Side-chain preferences of a nanobody against an iron-dependent repressor

The site on this iron-dependent repressor from Eubacteriales poses a mixed chemical problem. Its largely helical surface sets nonpolar side chains beside acidic and basic ones, so a binder must cover the former while finding partners or solvent for the latter.

Target sequence: MANRIALTAANIRYLLALKTLEKEGAGTRSVDIASSLGLSKPSVHNMMNTFTEMGLVSKNAYGAAFLTELGNETANRYVRYYDSVEGLLKGSFPGAGDVGSATCYLLAEMPEASLEALCRRTEAGKAE

Starting nanobody sequence: QVQLQESGGGLVQPGGSLRLSCAASGRKFSFYDMSWFRQAPGKEREFVATASWIGGSTFYADSVQGRFTVSRDNAKNTVYLQMNSLKPEDTAVYYCAIEGWDGSGEKKSYWGQGTQVTVSS

In silico complex, binder last:
């Protein structure tokens, strides 16, 4: 089993956003990340440094950020977790306006094994 | 300045179809949920559908499940609602809502002015 990285809610939000922005083969420039997320350049810089230290991101010679193999593996797991928890929250609280922050906090606080179990249960229900 | 503009409403017979659009301007909303709500005369505003910003996930109120389809086009900064098999109970003003969290704890919500959908024979 690969080593699991502890992620904050903010880490999860940004990792998932980076996964969404990733262009095949081209990576993502920090300026595009900042504009897409509505964040300052220093905040994006700090987050990219954090992700680099965690081994989730690398940069090419042109300053574009790429998800590493570990970054992609981690992001793909958290996309699944996000989808399941978001669905649970929307189903339990119909009409809730902002489940995104609650979703990220739940993902950050719950053991990954519990999130994985939730995903398997939720995905089985959808597969009818 | 952020502005949301709904379009596509109108009068339609029961069993008919309509497609609503909501185009956002002023900033990109690729990382925000895009949703539809509706309000019939004398009733509370109610949730209809959401296109999640991630994973292609969609969510529907029970009353429209299987009849309505929400989708989004991030390049056009636009959310759509395809409404099929319309019933008189679907008569309402339909509102576009774009909502999200930037990771700092502060929430943002933006609402359109609404478009009327009337289903009557």
């Amino acid at each position: 089993m690969a080593n699991r990285i502890a992620l904050t809610a903010a880490n999860i939000r940004y990792l998932l956003a980076l996964k969404t922005l990733e262009k095949e083969g081209a990576g993502t420039r920090s300026v595009d990340i900042a504009s897409s997320l509505g964040l300052s350049k220093p905040s994006v810089h700090n987050m990219m440094n954090t992700f680099t230290e965690m081994g989730l991101v690398s940069k090419n010679a042109y300053g574009a950020a790429f998800l590493t193999e570990l970054g992609n593996e981690t992001a793909n797991r958290y996309v699944r977790y996000y989808d399941s928890v978001e669905g649970l929250l929307k189903g339990s609280f119909p009409g809730a306006g902002d489940v995104g922050s609650a979703t990220c906090y739940l993902l950050a606080e719950m053991p990954e094994a519990s999130l994985e179990a939730l995903c398997r249960r939720t995905e089985a229900g959808k597969a009818e | 300045q952020v502005q949301l503009q709904e379009s596509g409403g109108g009068l339609v017979q029961p069993g008919g179809s309509l497609r609503l659009s909501c185009a956002a301007s002023g900033r990109k909303f690729s990382f925000y949920d895009m949703s539809w709500f509706r309000q019939a005369p004398g009733k509370e505003r109610e949730f209809v559908a959401t296109a999640s910003w991630i994973g292609g996930s969609t969510f529907y109120a029970d009353s429209v499940q299987g009849r309505f389809t929400v989708s989004r086009d991030n390049a056009k900064n636009t959310v759509y609602l395809q409404m099929n098999s319309l019933k008189p109970e679907d008569t309402a003003v339909y509102y576009c809502a774009i909502e999200g969290w930037d990771g700092s704890g502060e929430k943002k919500s933006y609402w359109g002015q609404g478009t009327q959908v009337t289903v009557s024979s």

Residues are numbered sequentially along each chain, with no antibody numbering scheme. All structures and binding effects here are computed rather than measured, and they may be mistaken. Each round is compared with the current lead, initially the starting nanobody, and every substitution is in the binder.

Round 1. F59Q in CDR2, combined with W101H in CDR3, is expected to weaken binding. In the current lead, F59 rests on target E86, G87 and K90. W101 covers target A9, R13, S101, C104 and Y105, and its backbone hydrogen-bonds to R13. The variant has no reliable modelled pose. Smaller, more polar side chains probably give up useful packing, although the two effects cannot be separated. Neither is kept.

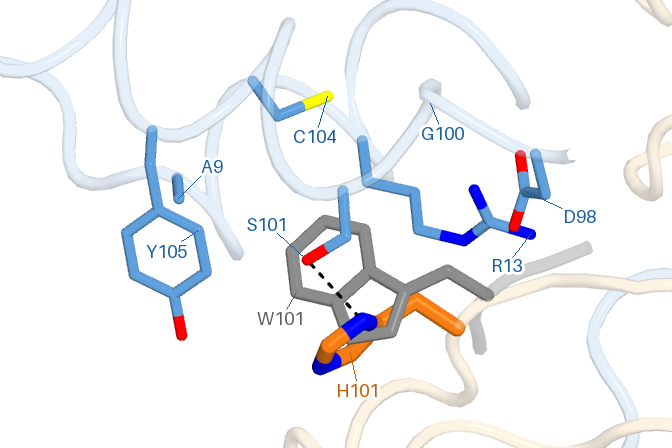
W101H near target A9, R13, S101, C104 and Y105, with the old side chain gray, the new one orange and target residues blue. The close-ups each come from a single predicted structure, whose polar contacts are dashed; the discussion ignores those that don't recur across predictions.

Round 2. The F31Y variant shows poorer predicted binding. F31, in CDR1, lies against target A17, T20, L21, S36 and L37, with a backbone hydrogen bond to target R13. The tyrosine variant cannot be placed with confidence, but its added hydroxyl may be hard to accommodate on this largely nonpolar patch. F31 stays.

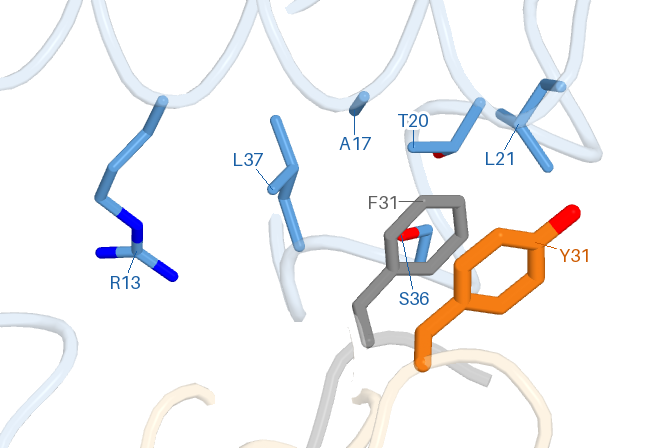
F31Y with target R13, A17, T20, L21, S36 and L37.

Round 3. The binder is altered by W53Y in CDR2, and its modelled grip on the target loosens greatly. W53 spans target R13, L16, A17 and Y82 and hydrogen-bonds to Y82. No dependable pose emerges for the variant. Tyrosine plausibly lacks the breadth of the indole ring needed to cover this surface, and W53 is retained.

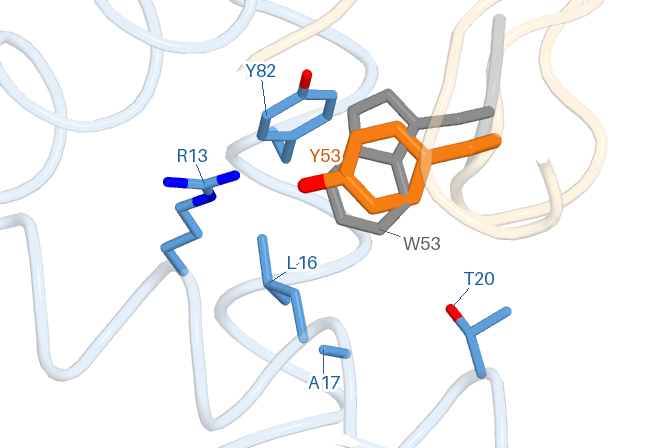
W53Y with target R13, L16, A17, T20 and Y82.

Round 4. Introducing I54L into CDR2 raises predicted affinity substantially. Isoleucine touches target L16 and Y82, whereas leucine in this model touches only Y82, so the contacts do not explain the gain. Leucine branches farther from the backbone, which may let it settle more comfortably. This variant becomes the current lead.

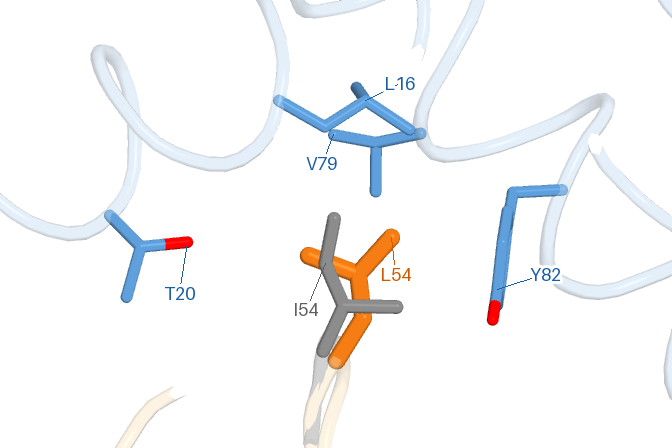
I54L with target L16, T20, V79 and Y82.

Round 5. The computation predicts that S57R in CDR2 strengthens binding. Serine offers a hydrogen bond to target D83. Arginine packs against D83 and forms salt bridges with both it and target E86, while binder D33 comes into contact with target D98. A long, positively charged side chain appears well suited to the D83 and E86 pair, and R57 is carried forward.

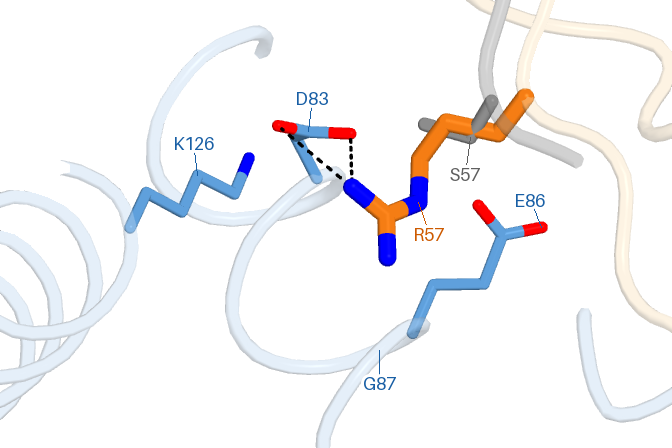
S57R with target D83, E86, G87 and K126.

Round 6. L54F is expected to weaken binding. The ring extends the contact from target Y82 to L16 and V79 as well. CDR1 contacts also shift: binder R27 moves its hydrogen bond from the backbone of target L37 to that of G38, and F31 loses target S36. In CDR3, D102 loses target L39. The extra bulk may displace the binder, and L54 stays.

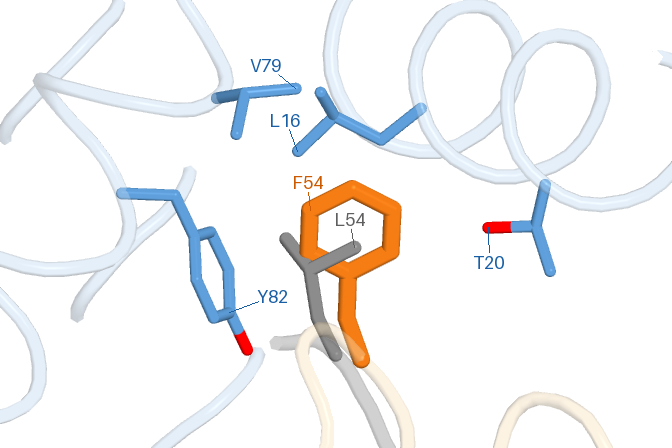
L54F with target L16, T20, V79 and Y82.

Round 7. The variant carrying F31V in CDR1 and E99R in CDR3 shows better predicted binding. Valine preserves the contacts of phenylalanine with less bulk. Binder Y32 now packs against target L37 and hydrogen-bonds to its backbone, replacing the bond from R27, and W53 reaches target T20. E99R removes a negative charge next to target D98, though the arginine only grazes G97 and D98. Closer seating and reduced repulsion could each contribute, and both substitutions enter the current lead.

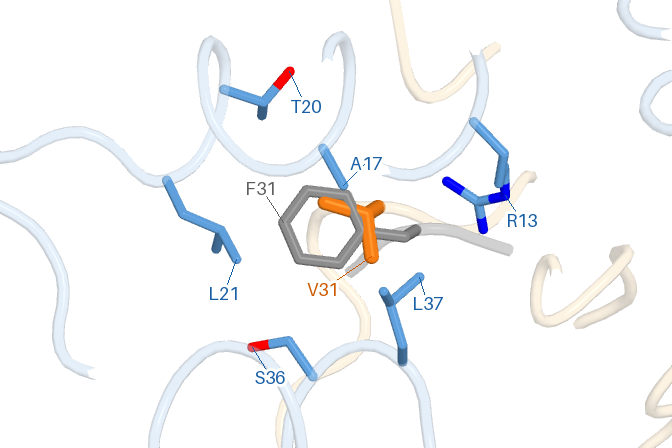
F31V with target R13, A17, T20, L21, S36 and L37.

Round 8. The binder is altered by K28P in CDR1 and G55T in CDR2, and its predicted grip tightens. K28 only brushes target S35 and S36, whereas proline rests on S35. G55 has no stable contact, whereas threonine meets target D83. Binder R27 gains packing on target G38, while W53 loses its contact and hydrogen bond with target Y82. Both substitutions may stiffen their loops, but neither can be credited alone. Both are kept.

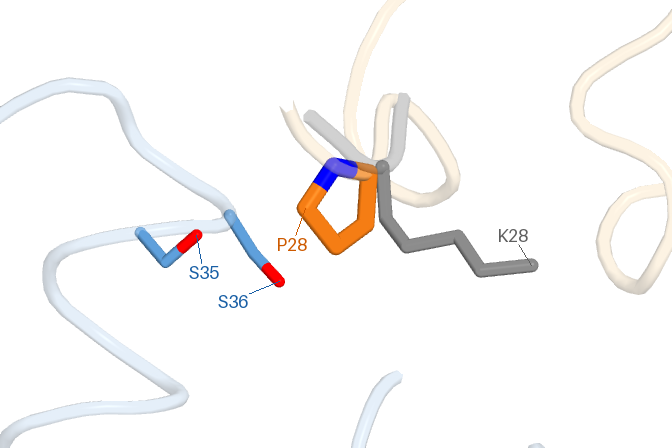
K28P with target S35 and S36.

Round 9. Introducing V31F lowers predicted affinity sharply. The restored ring keeps the backbone bond to target R13 and most of the packing, but no longer meets target T20. Binder K108 loses target G38, although W53 regains its bond to target Y82. This reversal isolates position 31 and suggests that, in the current lead, compact valine fits the patch much better than an aromatic ring. V31 remains.

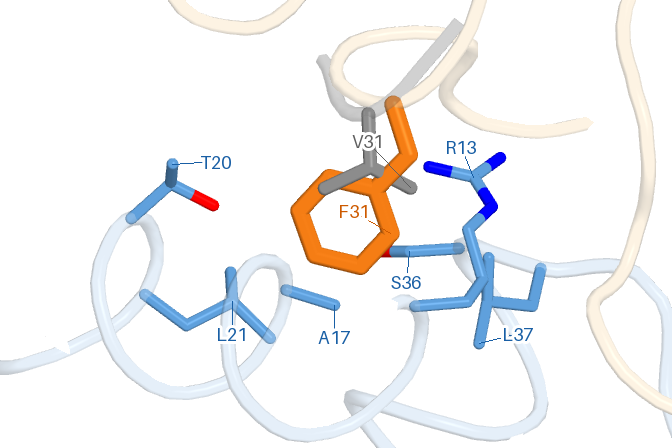
V31F with target R13, A17, T20, L21, S36 and L37.

Round 10. R27Y together with P28F, both in CDR1, is predicted to weaken binding. Tyrosine lies against target S35 and G38 but lacks the arginine's hydrogen bond to the backbone of target S36. Phenylalanine gives up the proline's packing on S35 and scarcely reaches S36. Either loss could matter, and new contacts from binder T55 to target Y82 and E86 evidently do not compensate. The pair is discarded.

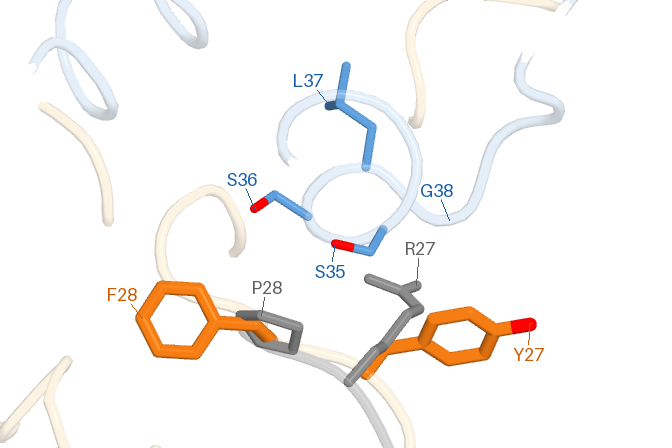
R27Y and P28F with target S35, S36, L37 and G38.

Round 11. G103L in CDR3 is expected to weaken binding greatly. Glycine sits just at the edge of contact with target A10, R13 and Y14. Leucine packs on A10 and Y14, but binder W53 loses target R13, W101 loses A10 and K108 loses G38. The large side chain seems to act as a wedge that disturbs other contacts. G103 stays.

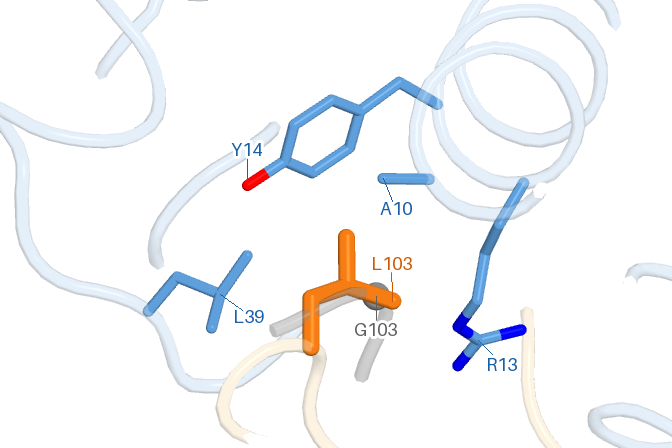
G103L with target A10, R13, Y14 and L39.

Round 12. The G100H variant, changed in CDR3, shows poorer predicted binding. Glycine makes marginal contact with target D98, and histidine makes similarly marginal contact with target L37 and G38. Meanwhile binder V31 loses target L37, W53 loses R13 and L54 loses V79. The ring apparently adds little while unsettling the nonpolar core, and it is not kept.

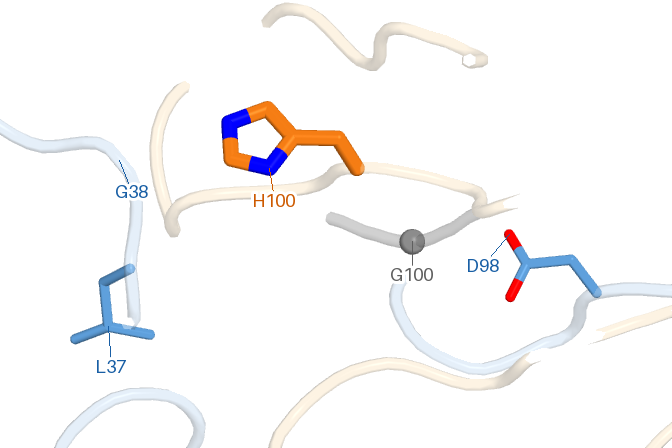
G100H with target L37, G38 and D98.

Round 13. The binder is altered by L54F again, now in the updated lead, and its modelled grip loosens markedly. Leucine by this stage reaches target L16, V79 and Y82, and phenylalanine touches the same residues. The contacts do not account for the loss, though a ring too bulky or rigid for this spot would also agree with round 6. L54 is retained.

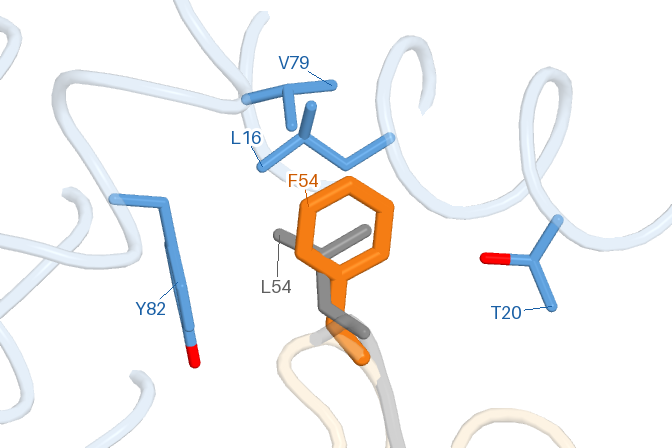
L54F with target L16, T20, V79 and Y82.

Round 14. Introducing G103A leaves predicted affinity about the same. The methyl group turns marginal contact with target A10, R13 and Y14 into packing, and binder W53 regains its hydrogen bond to target Y82, without a clear net benefit. Taken with round 11, this suggests room for alanine but not leucine. The current lead keeps glycine.

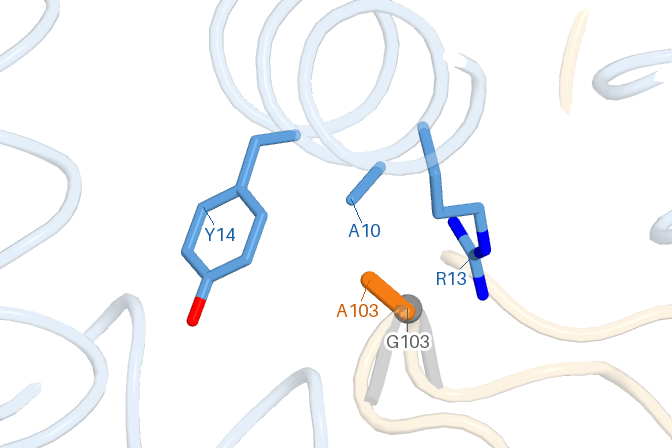
G103A with target A10, R13 and Y14.

Round 15. P28K combined with V31F is predicted to weaken binding severely. Lysine only skims target S35 and S36, and phenylalanine again misses target T20. Binder R27 loses its packing on target G38, Y32 on L37 and W53 on R13. Because V31F alone is already very costly in round 9, the part played by position 28 remains unresolved. Neither substitution is kept.

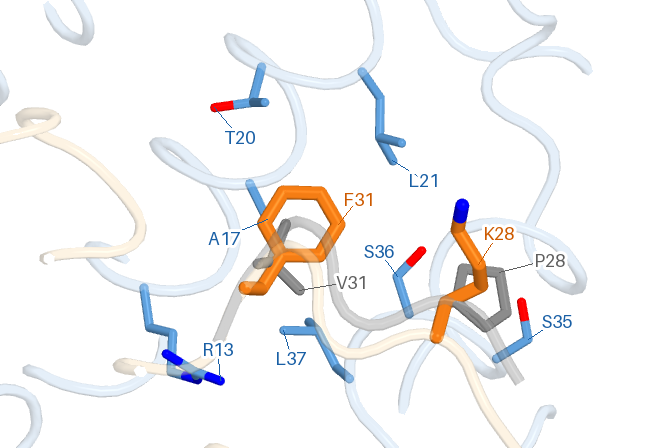
V31F and P28K with target R13, A17, T20, L21, S35, S36 and L37.

The best design is the lead established in round 8, carrying K28P, F31V, I54L, G55T, S57R and E99R. It has a confidently modelled interface and is predicted to bind far better than the starting nanobody.

Final sequence: QVQLQESGGGLVQPGGSLRLSCAASGRPFSVYDMSWFRQAPGKEREFVATASWLTGRTFYADSVQGRFTVSRDNAKNTVYLQMNSLKPEDTAVYYCAIRGWDGSGEKKSYWGQGTQVTVSS

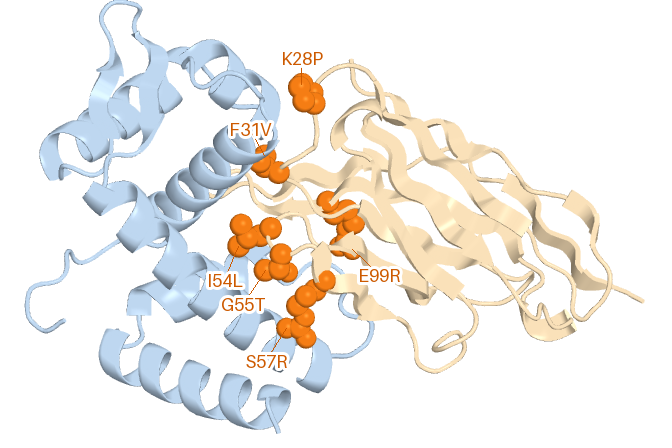
The final complex, with the target pale blue, the binder pale orange and side chains that differ from the start shown as orange spheres.

The predictions favor a closely fitted nonpolar core. The target patch around A17, T20, L21 and L37 prefers valine at binder position 31, the adjacent R13 and L16 surface prefers tryptophan at 53, and the V79 and Y82 patch prefers leucine at 54. Beside this core, arginine at 57 suits the acidic surface, pairing with target D83 in the final model. Binder F59 and W101 contribute broad packing and R27 bonds to the target backbone, but these are tested only in paired substitutions, as are P28, T55 and R99.

The predictions disfavor aromatic rings at binder positions 31 and 54, tyrosine at 53, histidine at 100 and leucine at 103, where glycine or alanine suffices. On this target, an added contact appears worthwhile only if it leaves the rest of the interface seated.